The target was a TlpA family protein disulfide reductase from Tannerella.

Target sequence: MHGQDNSALLKVGTQAPAFTLTSIEGETISLSDFKGRYVLIDFWASWCHDCRKASPEMVALFAKYGKENITFLGVSFDDKRENWENAVKHDQLTWTHVSELKKWKETTISGQYGIRWIPTVYLIDPDGRVAYADINGRGLEKKLHEIFGRR

Starting binder sequence: QLSPEELRNYLNFMRGKLEEYREEYKEHLAPYMTEEEQEYFQRLLEELEEGIEEKDEDGVEDAQEAIQKMKSIIYERKEEEEEEREENEEQ

Predicted starting complex, target first:
Amino acid sequence: MHGQDNSALLKVGTQAPAFTLTSIEGETISLSDFKGRYVLIDFWASWCHDCRKASPEMVALFAKYGKENITFLGVSFDDKRENWENAVKHDQLTWTHVSELKKWKETTISGQYGIRWIPTVYLIDPDGRVAYADINGRGLEKKLHEIFGRR
Amino acid sequence: QLSPEELRNYLNFMRGKLEEYREEYKEHLAPYMTEEEQEYFQRLLEELEEGIEEKDEDGVEDAQEAIQKMKSIIYERKEEEEEEREENEEQ
Repeated sequence: MHGQDNSALLKVGTQAPAFTLTSIEGETISLSDFKGRYVLIDFWASWCHDCRKASPEMVALFAKYGKENITFLGVSFDDKRENWENAVKHDQLTWTHVSELKKWKETTISGQYGIRWIPTVYLIDPDGRVAYADINGRGLEKKLHEIFGRR
Repeated sequence: QLSPEELRNYLNFMRGKLEEYREEYKEHLAPYMTEEEQEYFQRLLEELEEGIEEKDEDGVEDAQEAIQKMKSIIYERKEEEEEEREENEEQ
């Protein structure tokens, strides 16, 4: 309860704010590109110790659920491209990653998603609504298991 | 942006993190810091506390980001020093 009572995060059931960001590869990626799929959005940064400590768990979740009807999307608050790219490679974060390459407070998406702490994870359902949001990804694996674990 | 209730909850959460950072500093970070780094980190803790007391959301966020950056540097240094010690003890 306490960890899911983060004051700025969007409530479950609300429409997730739209965004269009640029990937490491230079592609333009919009949230609407994933309608019909779950989207797991991991807000992080290479300079964030807690984020880097959580990377192995996220890698394990991707190995377990990455082939389901879900897209993993990393949104980084790095403002130096090299640091971002090196962290993605080092931590084996092999899913899609996007960034404004701006400091956290200067990004538009941090305000839209109420990001006051990283790591923070959102799960967006196929209709574009928030299905889960929590700091530090607490309860994320349980939520994914509830959605995909019956197979 | 935050309602008064949301801001109160955020500041209460960050007050808990401040206490965690103080303990973490003493037990895990300070031994691997230079004197200058120790003074800087202590200033960050003071800025975080000040921001919480003044309800300065931007100041709290700035201090938190800087604290996380410093922690990342120090824990990497700690890990490297511990690995070197273990390798030497195996010799």

All structures and outcomes described here were computed, and none rests on a binding measurement.

In the first step, introducing E6K+Y75I made the starting design, the initial baseline, a far weaker predicted binder. Binder Glu6 had rested against target Ser7, and binder Tyr75 against target His49. The variant could not be placed reliably on the target, so the charge reversal and the loss of the aromatic ring could not be judged separately.

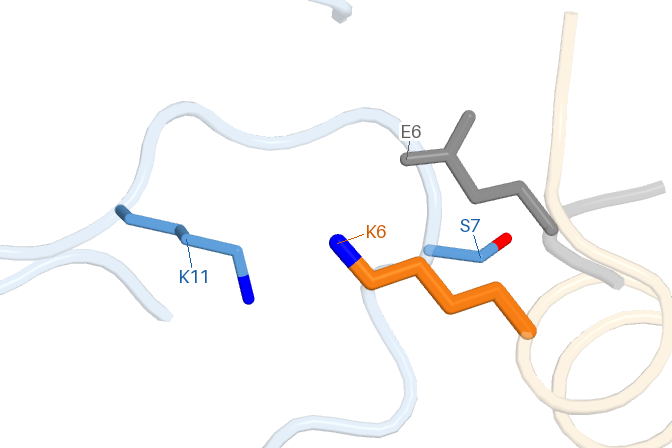
E6K is shown with target Ser7 and Lys11, with the old side chain gray, the new one orange and target residues blue. Throughout, dashed lines are the polar contacts of just the one model drawn; a bond that most other predictions lack is treated as absent in the text.

On the next prediction, Q1N+Y21F+Q64E would make binding much weaker. Binder Gln1 and Tyr21 had only grazed the target, whereas Gln64 lay against target Trp117. No dependable binding arrangement emerged. A negative charge beside that largely nonpolar ring was a plausible cause, though it was not tested alone.

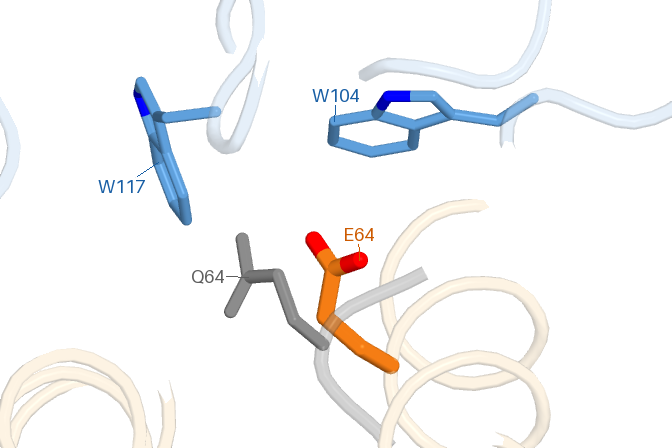
Q64E is shown with target Trp104 and Trp117.

With E65I+Q68V swapped in, the binder ended up far weaker in prediction. Both original residues had touched target Trp47, and binder Gln68 had also hydrogen-bonded to target Asp50 and the backbone of His49 and Asp50. The new complex was too uncertain to inspect, but a valine side chain could not have supplied those bonds.

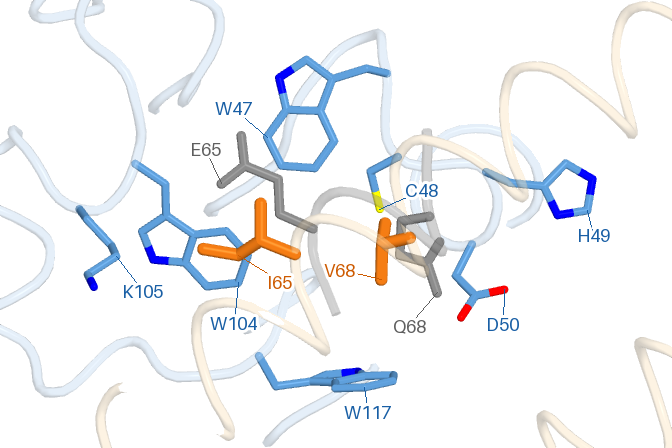
Q68V and E65I are shown with target Trp47, His49, Asp50 and Trp104.

The computed effect of Y10F+E65M was inconsequential. Binder Phe10 kept the tyrosine's contact with target Arg116 and added a backbone hydrogen bond to target Asp5. Binder Met65 reached target Trp104 as well as Trp47, while binder Asp58 formed a salt bridge with target Lys105. These additions brought no net benefit, and the baseline stayed.

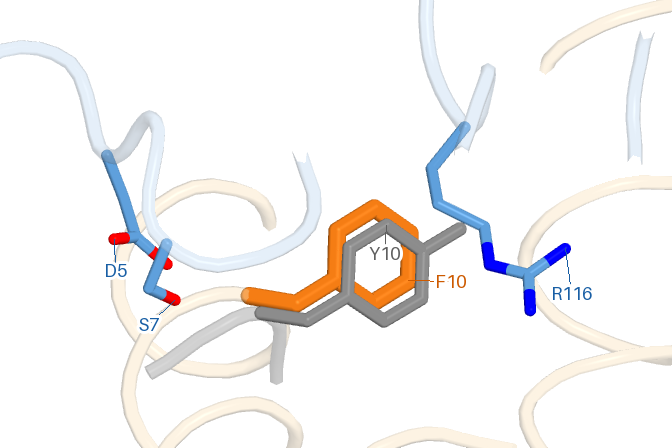
Y10F is shown with target Asp5, Ser7 and Arg116.

The E61V+Q68V variant, modelled with the target, appeared to bind far more weakly. It gave up the salt bridge from binder Glu61 to target Arg116 along with the hydrogen-bonding amide of binder Gln68, and its position on the target was unresolved. A second such result with Val68 cast suspicion on that edit.

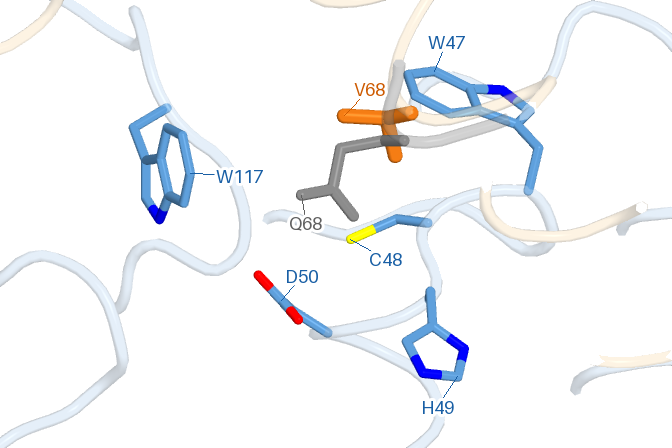
Q68V is shown with target Trp47, Cys48, His49, Asp50 and Trp117.

Once H28E+E61M was introduced, the design became a far tighter predicted binder and the new baseline. Binder position 28 had no persistent target contact before or after. Binder Met61 traded the salt bridge with target Arg116 for packing against target Trp104 and Lys105, and binder Gln64 also reached Trp104. A flexible, nonpolar chain suits an indole ring and the hydrocarbon stem of a lysine, making methionine the likelier, though unproven, contributor.

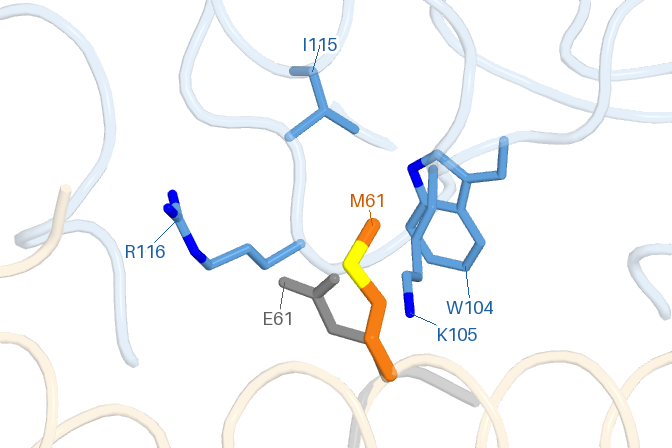
E61M is shown with target Trp104, Lys105, Ile115 and Arg116.

According to the prediction, E65Q+K71I+Y75I would weaken binding. Binder Gln65 touched target Trp47 and Trp104, and both isoleucines still met target His49, but the salt bridge from binder Lys71 to target Asp50 disappeared, with binder Lys17 forming one instead. Binder Gln64 and Gln68 lost their packing with target Trp104 and Trp47, respectively, suggesting a poorer overall fit.

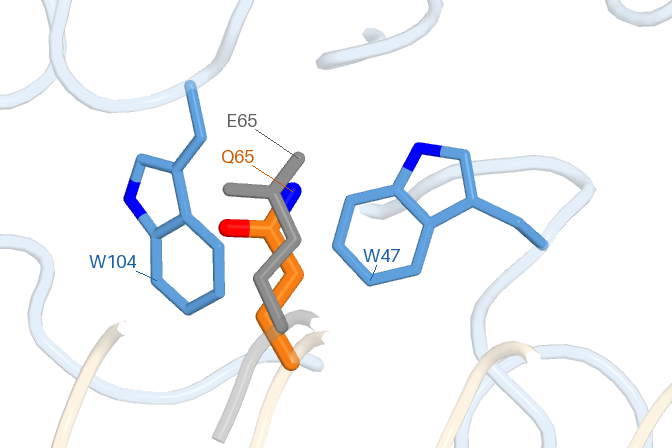
E65Q is shown with target Trp47 and Trp104.

Swapping in M61A+Q68S left a much weaker modelled binder. Binder Ala61 no longer held target Trp104 and Lys105, and binder Glu57 lost its packing against target Arg116. Binder Ser68 still touched target Trp47. Both edits shortened interface side chains, and the vacated space probably mattered.

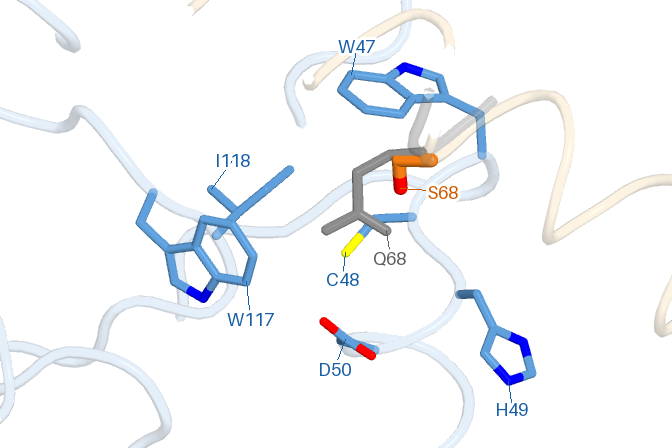
Q68S is shown with target Trp47, His49, Asp50 and Trp117.

Y10F+S72V+E76D was predicted to be beneficial and was carried forward. Binder Ser72 had touched only target His49, whereas valine also reached Trp47, placing a small hydrophobic group against both rings. Binder Phe10 retained the tyrosine's contacts, and position 76 remained unengaged. Elsewhere, binder Met61 reached target Arg116 and binder Glu65 hydrogen-bonded to target Trp104. Valine offered the most direct explanation, but was not isolated.

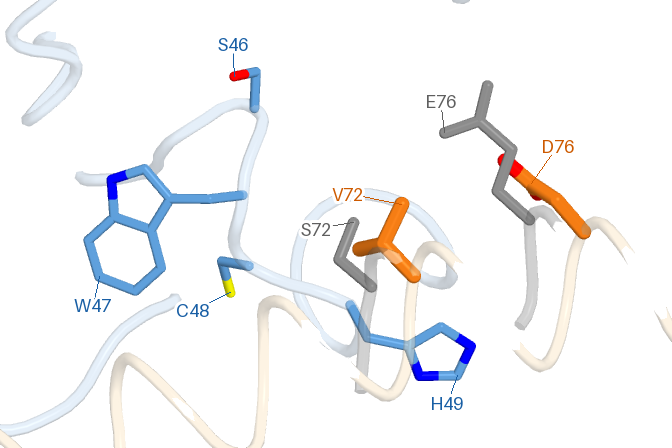
S72V and E76D are shown with target Ser46, Trp47, Cys48 and His49.

In the modelled complex, the M61Y+Y75S variant seemed a weaker binder. Binder Tyr61 kept contact with target Trp104 and Lys105 and hydrogen-bonded to the Arg116 backbone, but binder Ser75 scarcely reached target His49. Binder Phe10 also lost its hold on target Asp5 and Arg116. Either the rigid ring at 61 or the missing ring at 75 could have been responsible.

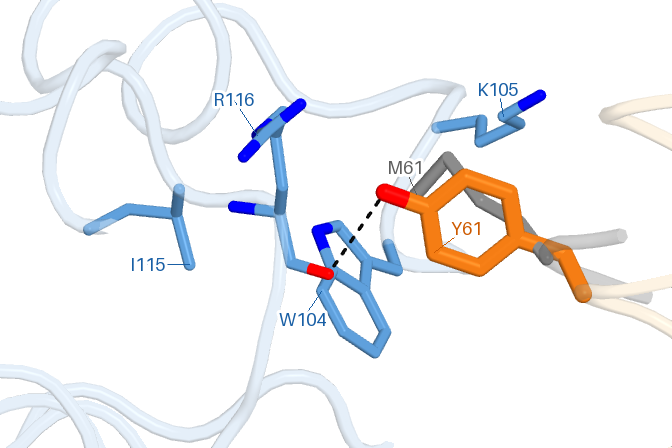
M61Y is shown with target Trp104, Lys105, Ile115 and Arg116.

With N9R+K71N introduced, predicted binding became neither tighter nor weaker, and the baseline was retained. Binder Arg9 settled against target Asn6, where asparagine had only brushed Asp5 and Ser7. Binder Asn71 kept target His49 but lost the salt bridge to Asp50, which binder Gln68 also stopped hydrogen-bonding through that residue's side chain. Binder Lys17 paired with Asp50 instead, perhaps compensating.

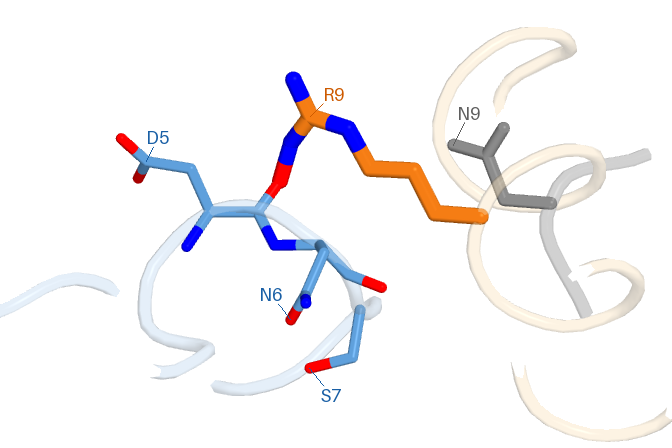
N9R is shown with target Asp5, Asn6 and Ser7.

M61E+Q64E was expected to make binding far weaker. The restored binder Glu61 made only marginal contact with target Lys105, forfeiting methionine's packing against Trp104, Lys105 and Arg116. Binder Glu64 stayed against target Trp117 but left Trp104 and lay near the negative charge of target Asp50. Lost packing and charge repulsion probably both contributed.

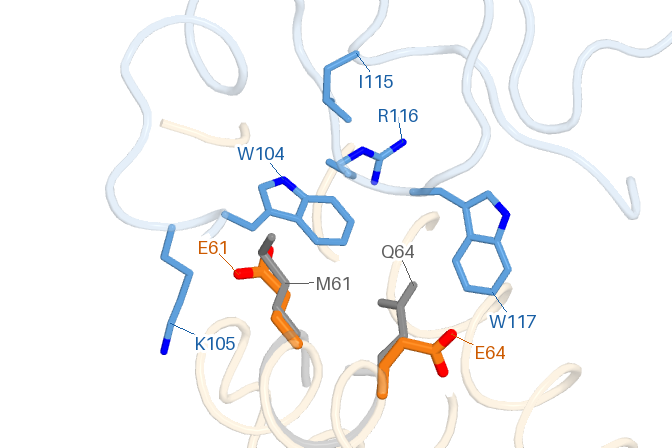
M61E and Q64E are shown with target Trp104, Lys105, Ile115, Arg116 and Trp117.

After F13Y+Q68R+V72A was swapped in, the binder ended up with much lower predicted affinity, and it shifted on the target. Binder Arg68 touched target Trp47 but made none of glutamine's hydrogen bonds around His49 and Asp50. Binder Ala72 lost both target rings, and binder Tyr13 kept Trp117 while losing Ile135 and the target's N-terminal residues. With so much displaced, no single edit could be blamed.

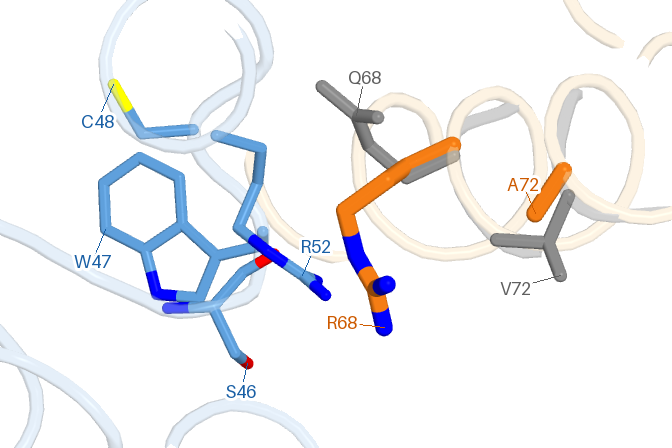
Q68R and V72A are shown with target Ser46, Trp47, Cys48 and Arg52, with the old binder laid onto the new pose.

For E6G+F10H, the computed verdict was little change, so neither edit was kept. Binder His10 preserved the ring contact with target Arg116 and added a hydrogen bond to target Asp5, while binder Gly6 largely withdrew from target Ser7. This edge of the interface seemed tolerant of both a more polar ring and a missing side chain.

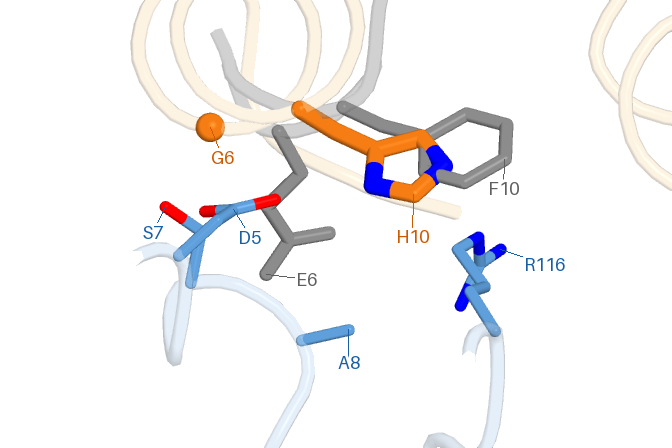
F10H and E6G are shown with target Asp5, Ser7, Ala8 and Arg116.

Modelled with the target, the F10Y+K71M variant seemed no different as a binder and was set aside. Binder Tyr10 still lay against target Arg116, without the backbone bond to Asp5. Binder Met71 kept target His49, and binder Lys17 again took over the salt bridge to target Asp50, suggesting that Lys71 was replaceable.

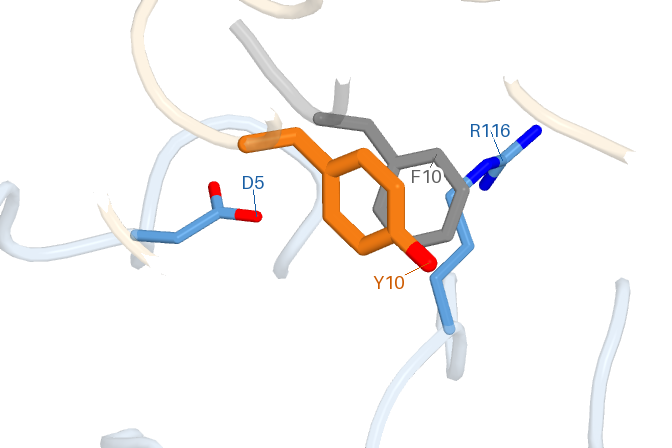
F10Y is shown with target Asp5 and Arg116.

Introducing E6D+F10W+E57I left predicted affinity about where it was, and the baseline stood. Binder Asp6 touched target Ala8 in place of Ser7, and binder Trp10 maintained the contact with target Arg116. Binder Ile57 gave up glutamate's salt bridge to that arginine, so the pairing was either dispensable or offset by the other edits.

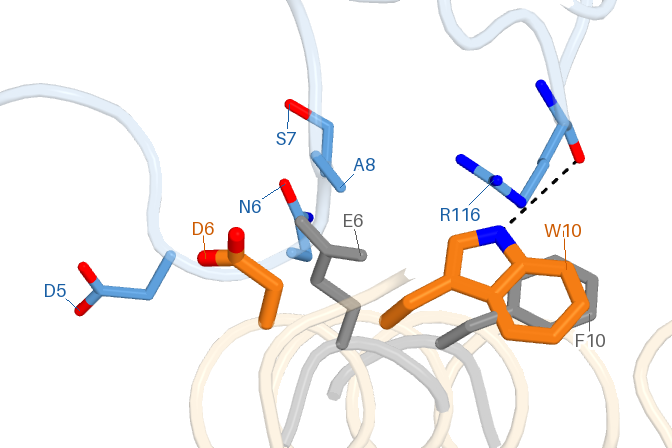
E6D and F10W are shown with target Asp5, Asn6, Ser7, Ala8 and Arg116.

By prediction, M14A+K69R would make binding stronger, and it became the baseline. Binder Arg69 reproduced lysine's packing and backbone hydrogen bond with target Trp47. Binder Ala14 nearly lost contact with target Trp117, but binder Phe10 now reached that ring, and binder Lys17 paired with target Asp50. Removing methionine may have let its neighbours settle closer, although the edited residues' own contacts did not explain the gain.

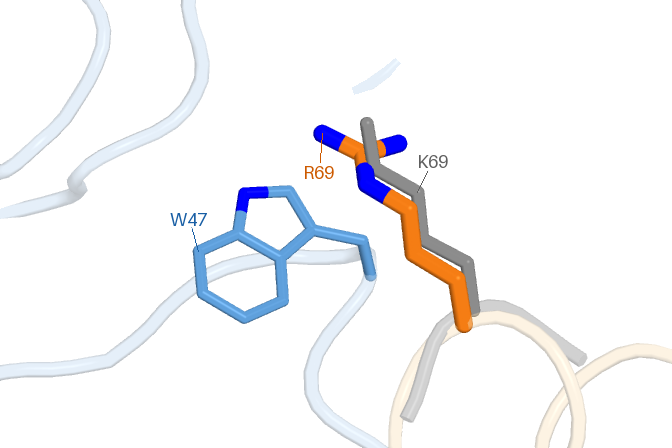
K69R is shown with target Trp47.

With E6D+R69Q swapped in, the design was predicted to bind much like the baseline, which was kept. Binder Asp6 touched target Ser7 where glutamate had touched Ala8. Binder Gln69 retained the packing and backbone bond with target Trp47, interactions that need no positive charge.

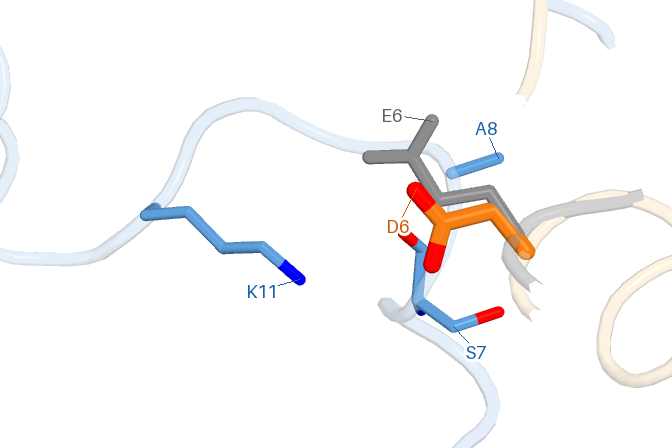
E6D is shown with target Ser7, Ala8 and Lys11.

The best design overall combined Y10F+M14A+H28E+E61M+K69R+S72V+E76D and was predicted to bind far more strongly than the starting design.

Final binder sequence: QLSPEELRNFLNFARGKLEEYREEYKEELAPYMTEEEQEYFQRLLEELEEGIEEKDEDGVMDAQEAIQRMKVIIYDRKEEEEEEREENEEQ

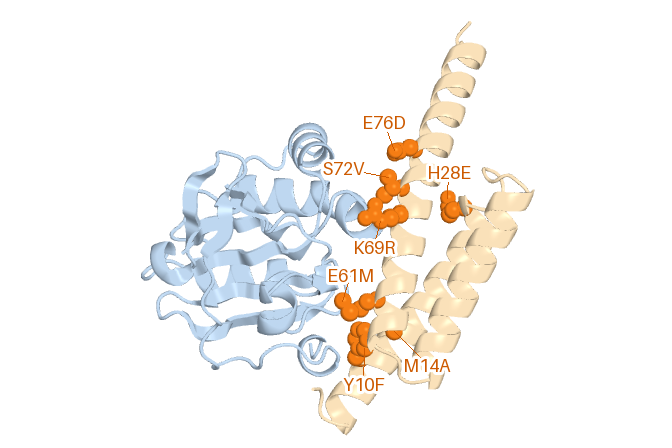
The whole final complex is shown with the target pale blue, the binder pale orange and side chains differing from the start as orange spheres.

Taken together, the predictions favored a binder that covered the target's Trp47, Trp104 and Trp117 while satisfying the polar groups around His49 and Asp50. The third helix carried much of this interface. It was best served by flexible, nonpolar methionine at 61 against target Trp104, Lys105 and Arg116, neutral glutamines at 64 and 68 for packing and backbone hydrogen bonds, valine at 72 against Trp47 and His49, and tyrosine at 75 against His49. On the first helix, binder Phe13 met target Trp117 and Ile135, a small residue at 14 was accommodated, and binder Lys17 paired with target Asp50.

The predictions were tolerant of several aromatic rings at binder position 10 and of varied side chains at 6, 69 and 71. They disfavored every variant that put an acid at 64, replaced Gln68 or Tyr75, or exchanged Met61 for alanine, glutamate or tyrosine. Because edits always came in combination, these preferences remained inferences, but they pointed to close packing and well-placed neutral amides as more valuable than extra salt bridges.